The target is a cation efflux protein cytoplasmic domain-containing protein from Oscillatoriales, possibly just one domain of it: MAIAPEAIQDIVMQVPGVINCHKIASRGLVGRQVFIEMHLIVEAKNVENAHKITEDVEVHLRQRFGSVRVSIHVEPITYQSDQISF

The starting design is an 86-residue minibinder: SLEYVYFINVGGKTKKIVFPEEFEGAMDMMDEALEAYMEAGEEAEEAFMEFLEKAQDLLDEAEDMDPEEVEDAFEEIRDEFLDAIN

Predicted complex (target, then binder):
């Protein structure tokens, strides 16, 4: 059974280092494995720390929802710089 | 009969799309569009919302169509979406 994005967001936003999650999709057949996909904005020092945050997200989702397959697209925190260089 | 359920967070809302089992071919088109949306930037959101509206309209009318007609119609709207974000 597919899981409502609002329930997924509530769990994901509890994980330290997660700034935002969006583009949440879930899909599945009743009584079979559910697939969850999302974009995650994280505050991380490096690539290893970013991976750790995604692993923590996956653990939290599996603890809450059991057997789920999770795909996470990680986005770094971005800032806007309007510099034009030649 | 089994039903395949999608929940998709897009445009600040959650869309629920339900496919009866006999529309497996149309689900393949839905999956391709969803995958493309998940990989695209923010500019794809409006086009994907339009795709989902058309998909729901097709499923609402599906009792008057056989599965092959539904699949062909989904292929058309998938192609429109992919073209729009290309």
């Amino acid at each position: 059974m597919a899981i409502a994005p609002e329930a997924i967001q509530d769990i994901v936003m509890q994980v330290p280092g997660v700034i935002n999650c969006h583009k949440i999709a879930s899909r599945g057949l009743v009584g079979r494995q559910v697939f969850i996909e999302m974009h995650l904005i994280v505050e991380a020092k490096n690539v290893e720390n970013a991976h750790k945050i995604t692993e923590d997200v996956e653990v939290h989702l599996r603890q809450r929802f059991g057997s789920v397959r999770v795909s996470i697209h990680v986005e770094p925190i971005t800032y806007q710089s309007d510099q034009i260089s030649f | 009969s089994l039903e395949y359920v999608y929940f998709i967070n897009v445009g600040g809302k959650t869309k629920k799309i339900v496919f009866p089992e006999e529309f497996e071919g149309a689900m393949d088109m839905m999956d391709e569009a969803l995958e493309a949306y998940m990989e695209a930037g923010e500019e794809a959101e409006e086009a994907f919302m339009e795709f989902l509206e058309k998909a729901q309209d097709l499923l609402d009318e599906a009792e008057d169509m056989d599965p092959e007609e539904v699949e062909d119609a989904f292929e058309e709207i998938r192609d429109e979406f992919l073209d729009a974000i290309n």

The site centres on a target strand running from Ile24 to Leu29. The binder's first strand pairs with it through backbone hydrogen bonds from Val5, Phe7 and Asn9, while the binder's first helix reaches target Lys23, Ala25 and Arg27. Every structure and binding outcome here is computed, and none is measured.

Each variant is built on the best design so far, called the reference, and compared with it. Residues belong to the binder unless marked as the target's.

Q: Is p.Leu2Ile with p.Ala40Val harmful or helpful?

A: Very harmful, the prediction says. Both swaps sit in loops. Position 2 has no steady target contact either way, and Val40 keeps alanine's backbone hydrogen bond to target Lys23. Elsewhere, Tyr4 loses its packing against target Arg27 and Gly28, but neither swap can be blamed individually.

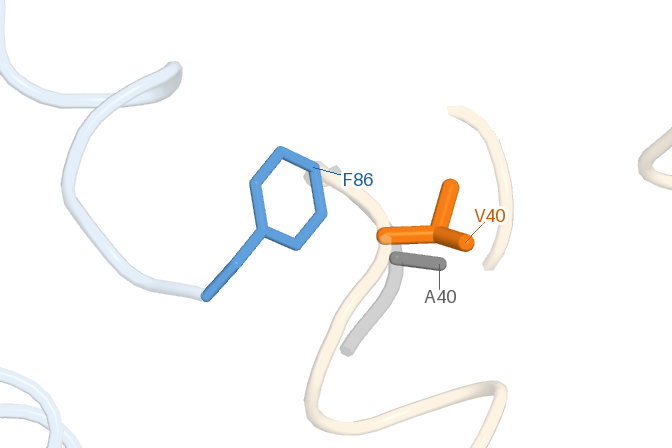
The p.Ala40Val swap near target Phe86, with the old side chain gray, the new one orange and the target blue. Dashes in these pictures mark polar contacts in a single prediction; the text goes by what most predictions agree on, which may be fewer bonds.

Q: Where does p.Ile8Leu with p.Tyr37Ala belong: stronger binder, weaker binder or no change?

A: A much stronger predicted binder, and the new reference. On the strand, Ile8 only grazes target Ile24 and Ala25, whereas Leu8 settles against that alanine, perhaps because it branches farther from the backbone. On the helix, Ala37 gives up tyrosine's packing against target Lys23 but keeps the backbone hydrogen bond. Glu3 also gains a backbone bond to target Val30, extending the strand pairing.

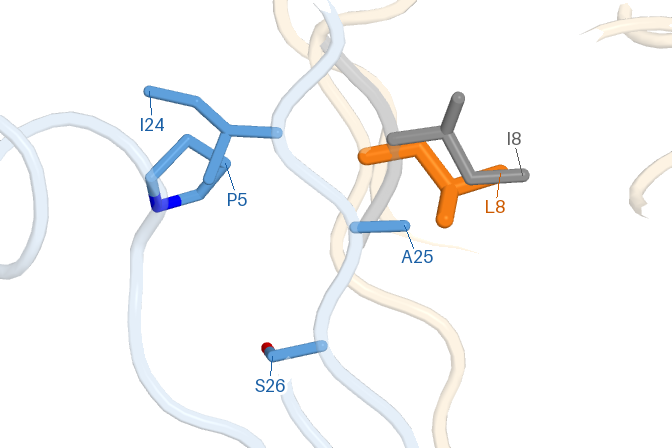
The p.Ile8Leu swap beside target Pro5, Ile24, Ala25 and Ser26.

Q: Is the p.Tyr4Asn variant a poorer binder than the reference?

A: No, it is predicted to be about equivalent, so Tyr4 stays. The tyrosine lies across target Arg27, Gly28 and Leu29. The smaller asparagine touches target Leu29 and Val30, hydrogen bonding to the latter's backbone as Glu3 loses its own bond there. Tyr6 and Met27 pick up contact with target Leu29, so gains and losses may cancel.

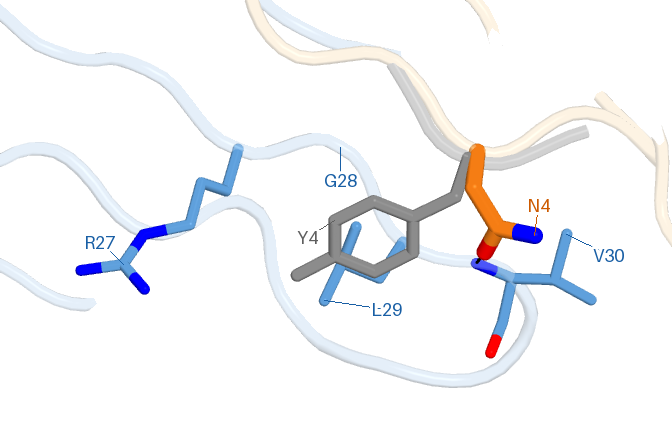
The p.Tyr4Asn swap along target Arg27 to Val30.

Q: What verdict would you give p.Glu3Arg?

A: Favourable; predicted binding goes up, and Arg3 joins the reference. This strand position bonds backbone to backbone with target Val30 either way, and Asp31 loses its salt bridge to target Arg27, so the contacts don't explain the gain. Replacing a negative charge with a positive one may help this very acidic binder.

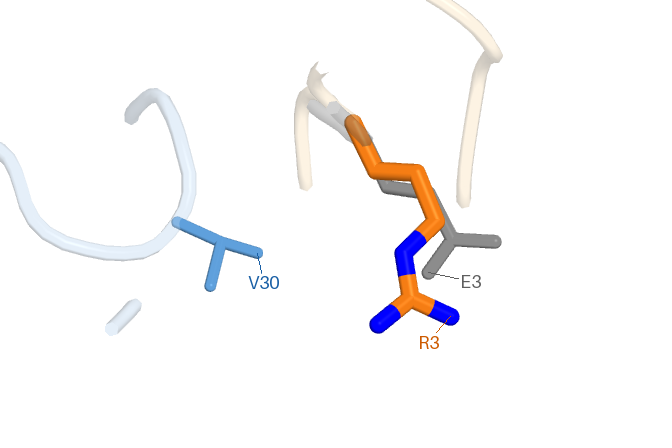
The p.Glu3Arg swap next to target Val30.

Q: Does p.Arg3Gln with p.Leu8Ile harm or help?

A: It harms predicted binding. Gln3 keeps the backbone bond to target Val30 but lacks arginine's charge, while Ile8 only brushes target Ala25, where leucine rests steadily. Either change could account for the drop.

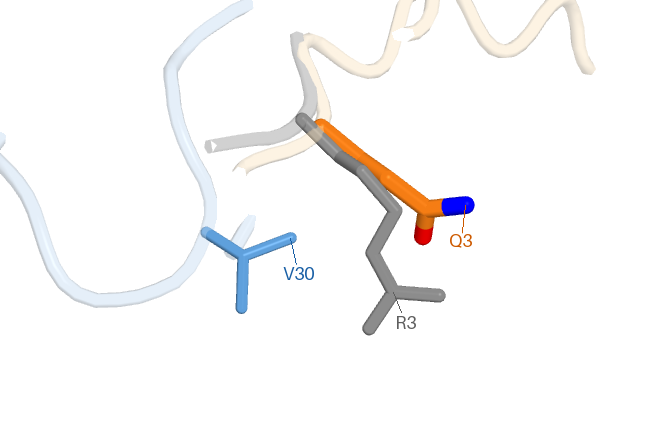
The p.Arg3Gln swap next to target Val30.

Q: How would you sort p.Phe7Val: stronger, weaker or unchanged?

A: Far weaker, as modelled. Phe7 lies against target Ala2, Ile3, Ala4 and Pro5 while its backbone pairs with target Ser26. Valine suits a strand but is probably too short to cover that nonpolar patch. The variant cannot be placed reliably on the target, so its contacts are unknown.

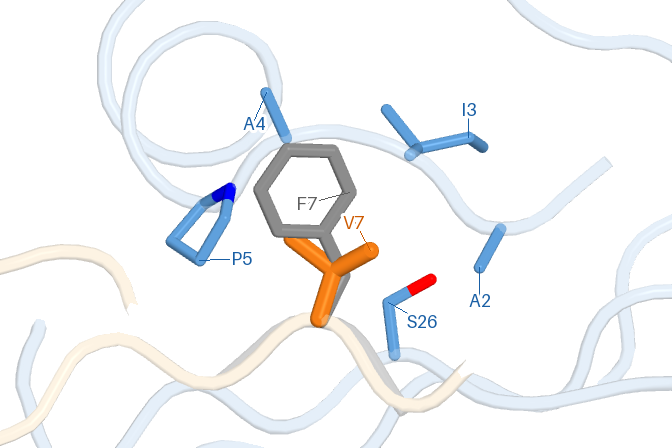
The p.Phe7Val swap laid onto the reference's pose, by target Ala2 to Pro5 and Ser26.

Q: Does p.Tyr4Arg with p.Asp31Glu make a poorer binder?

A: Yes, a far poorer one in the prediction, with no dependable binding arrangement. In the reference, Tyr4 both packs against and hydrogen bonds to target Arg27, while Asp31 on the helix has no steady contact. An arginine at position 4 might repel target Arg27, though the two swaps aren't separated.

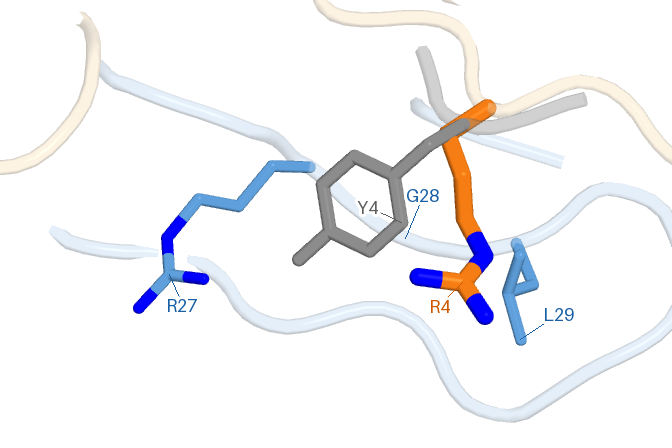
The p.Tyr4Arg swap laid onto the reference's pose, by target Arg27, Gly28 and Leu29.

Q: What is your verdict on p.Leu8Phe?

A: Unfavourable; computed binding falls sharply. Both side chains touch target Ala25, so the contacts offer no explanation. The larger, rigid ring may fit poorly in a space that suits leucine.

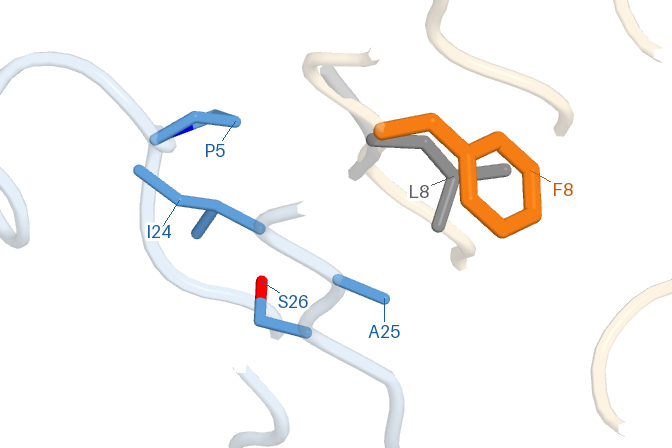
The p.Leu8Phe swap beside target Pro5, Ile24, Ala25 and Ser26.

Q: Is p.Ala37Tyr harmful or helpful?

A: Harmful, going by the prediction. Restoring tyrosine recovers its packing against target Lys23, but Met38 loses its backbone hydrogen bond to that lysine, and Thr14 stops packing against target Glu6. This reversal isolates a benefit of Ala37, and suggests that extra bulk here disturbs how the helix sits.

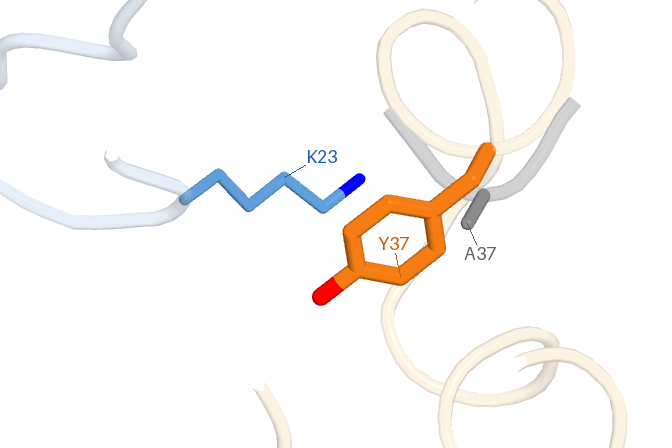
The p.Ala37Tyr swap beside target Lys23.

Q: Which bin takes p.Ala37Gly: stronger binder, weaker binder or no change?

A: A much weaker predicted binder. The backbone bond to target Lys23 survives, so the cause may lie within the binder. Alanine favours a helix more than tyrosine does, and far more than flexible glycine, which fits the order of all three.

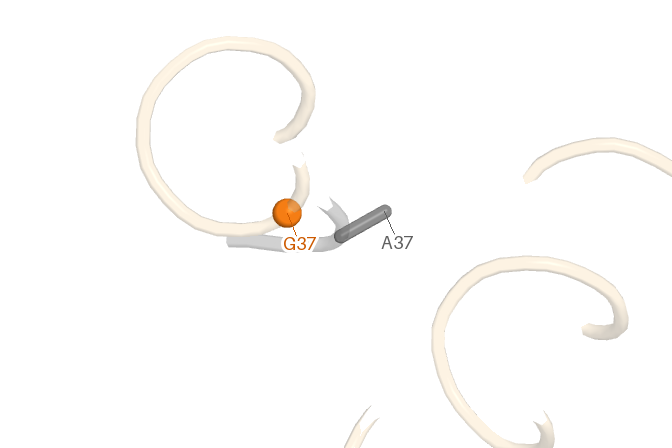
The p.Ala37Gly swap, with no target residue close enough to draw.

Q: Is the p.Asn9Tyr variant a poorer binder than the reference?

A: Yes, it is expected to be far poorer. Like asparagine, tyrosine touches target Pro5 and pairs with the backbone of target Ile24. Thr14 loses its packing against target Glu6, hinting that the ring crowds the neighbouring loop, though that hardly explains so large a drop.

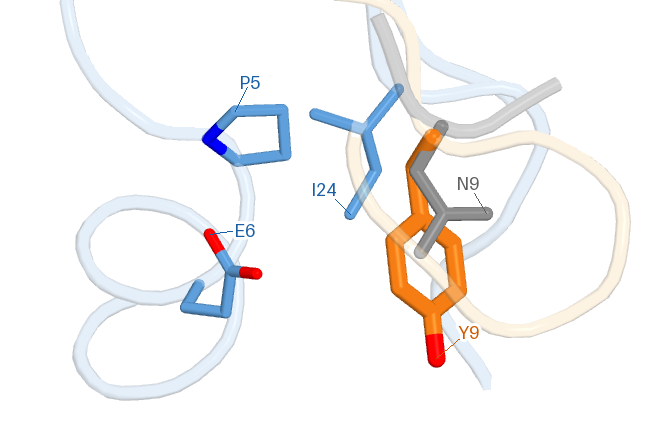
The p.Asn9Tyr swap among target Pro5, Glu6 and Ile24.

Q: What verdict fits p.Arg3Glu with p.Asn9Pro?

A: Unfavourable; modelled binding drops steeply. Both ends of the strand pairing let go, with position 3 losing its backbone bond to target Val30 and position 9 its bond to target Ile24. Pro9 still touches target Lys23 to Ala25, but proline has no backbone NH to donate and plausibly distorts the strand. Its share of the loss isn't isolated.

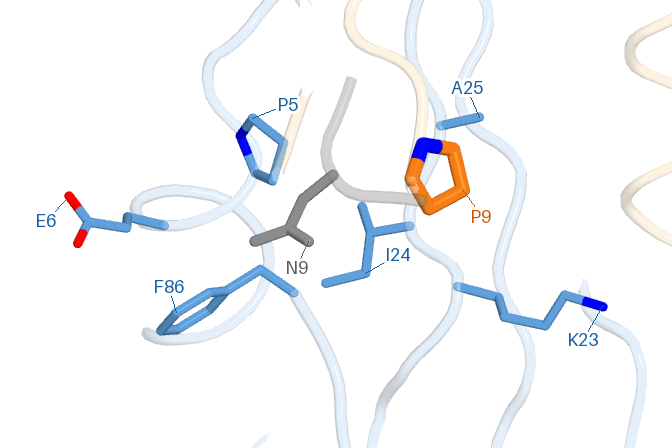
The p.Asn9Pro swap near target Pro5, Glu6, Lys23 to Ala25 and Phe86.

Q: Is p.Tyr4Val with p.Leu8Met harmful or helpful?

A: Very harmful to predicted binding. Val4 reaches only target Leu29, giving up tyrosine's contacts with target Arg27 and Gly28, while Met8 still meets target Ala25. Since asparagine was tolerated at position 4 in an earlier reference, losing the ring may not be the whole story.

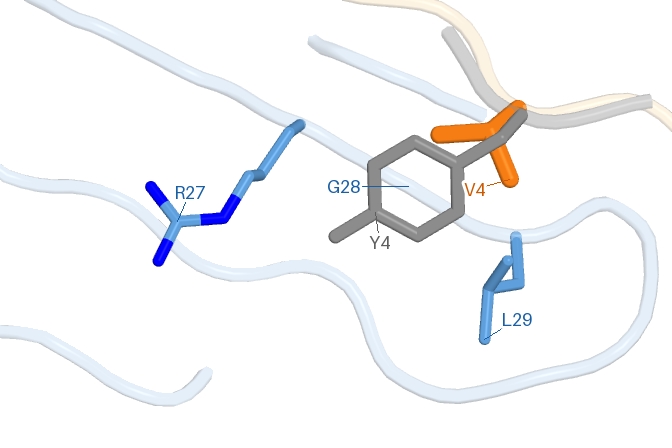
The p.Tyr4Val swap along target Arg27, Gly28 and Leu29.

Q: Does p.Tyr6Leu count as stronger, weaker or no change?

A: Much weaker, by computation. Leucine still touches target Arg27 from the strand, but Tyr4 loses its hydrogen bond to that arginine, and Thr14 its packing against target Pro5 and Glu6. The Asp31 salt bridge returns without rescuing the variant. A flat ring may support the target's arginine better than a branched side chain does.

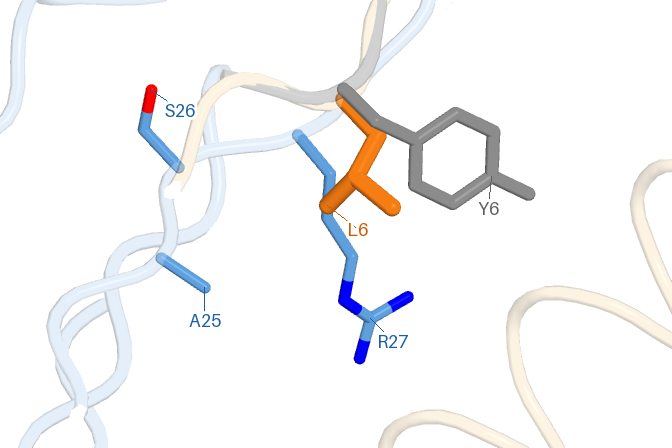
The p.Tyr6Leu swap beside target Ala25, Ser26 and Arg27.

Q: Does p.Met38Arg with p.Ala40Leu give a poorer binder?

A: Yes, far poorer as predicted, and its position on the target is uncertain. In the reference, Met38 nestles against target Lys23, Ala25 and Glu37, and the backbone of Ala40 bonds to that lysine. A charge on the helix or more bulk in the loop could each upset this corner.

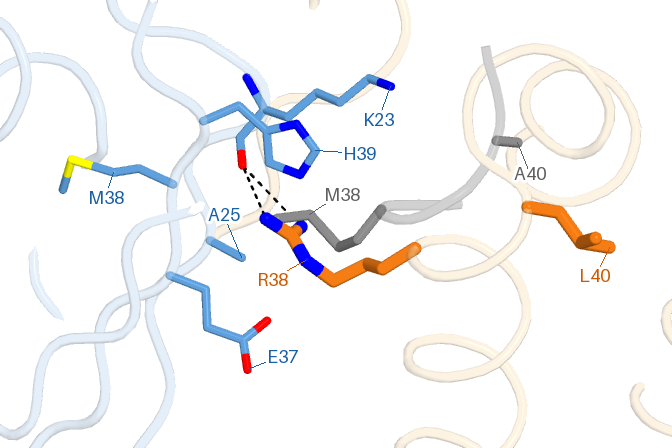
The p.Met38Arg and p.Ala40Leu swaps near target Lys23, Ala25 and Glu37 to His39.

Q: How would you judge p.Tyr4Leu with p.Phe7Leu?

A: Unfavourable; expected binding goes far down, and no trustworthy placement emerges. The strand loses two rings at once, one covering target Arg27 to Leu29 and the other target Ala2 to Pro5. Hydrophobicity alone seems insufficient at one or both positions.

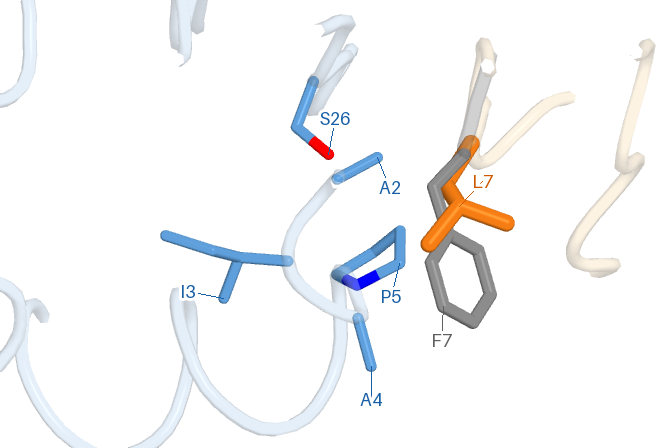
The p.Phe7Leu swap by target Ala2 to Pro5 and Ser26.

Q: Does p.Arg3Glu with p.Leu8Ile harm or help?

A: It harms predicted binding greatly. Glu3 holds the backbone bond to target Val30, while Ile8 again only skims target Ala25. The drop is larger than with Gln3 and the same Ile8, consistent with position 3 preferring positive over neutral over negative charge.

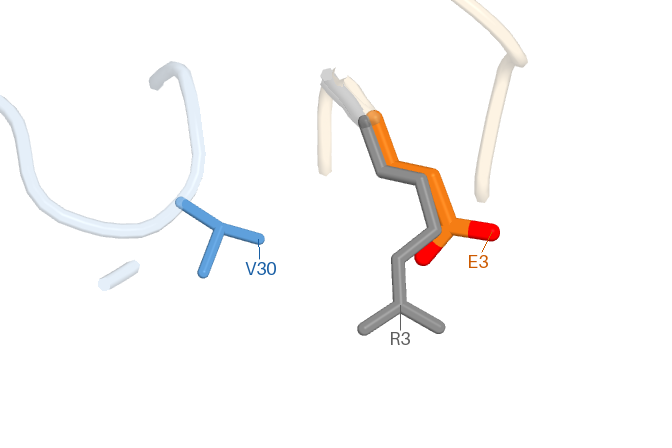
The p.Arg3Glu swap next to target Val30.

Q: Where would you put p.Leu34Tyr: stronger binder, weaker binder or no change?

A: A far weaker modelled binder, with no convincing fit to the target. Leu34 reaches from the helix to target Ala25, which Leu8 and Met38 also touch. Tyrosine is probably too large for that shared space.

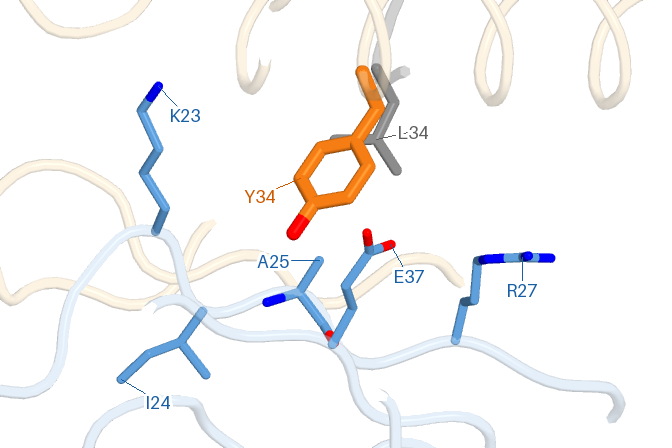
The p.Leu34Tyr swap laid onto the reference's pose, near target Lys23 to Ala25, Arg27 and Glu37.

Q: Is the p.Val10Met variant a poorer binder than the reference?

A: Yes, by a wide predicted margin. Val10, in a loop, hardly reaches target Lys23 and Ile24. The longer methionine does pack against the lysine, but Met38 loses its backbone bond there. The new contact may come at the cost of a more useful one.

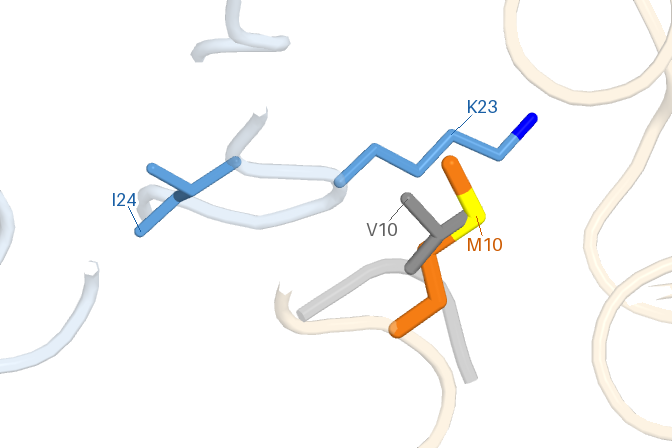
The p.Val10Met swap beside target Lys23 and Ile24.

The best design overall carries p.Glu3Arg, p.Ile8Leu and p.Tyr37Ala, and is predicted to bind far better than the start, with a confidently modelled interface: SLRYVYFLNVGGKTKKIVFPEEFEGAMDMMDEALEAAMEAGEEAEEAFMEFLEKAQDLLDEAEDMDPEEVEDAFEEIRDEFLDAIN

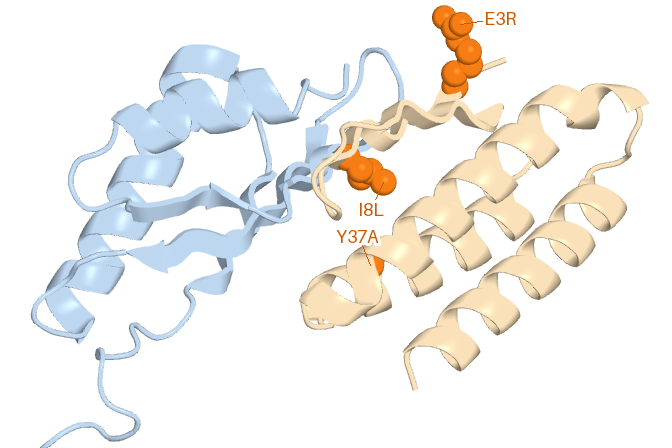
The final complex, with the target pale blue, the binder pale orange and the side chains changed from the start as orange spheres.

So what does this target want? The predictions favour a binder strand whose positions 3, 5, 7 and 9 pair with the backbone of target Val30, Gly28, Ser26 and Ile24. Along it, they favour aromatic Phe7 on the target's N-terminal patch, aromatic Tyr6 against target Arg27, positively charged Arg3 and compact Asn9. Position 4 works with tyrosine, and tolerated asparagine in the one setting tried.

Around target Ala25, they favour medium-sized nonpolar side chains: Leu8, Leu34 and Met38. Near target Lys23, they favour backbone hydrogen bonds from positions 37, 38 and 40, with small, helix-friendly alanine at 37. They argue against aromatic rings at 8, 9, 34 and 37, glycine at 37, methionine at 10 and probably proline in the pairing strand. An added contact is no guarantee of better predicted binding, so check what its neighbours lose.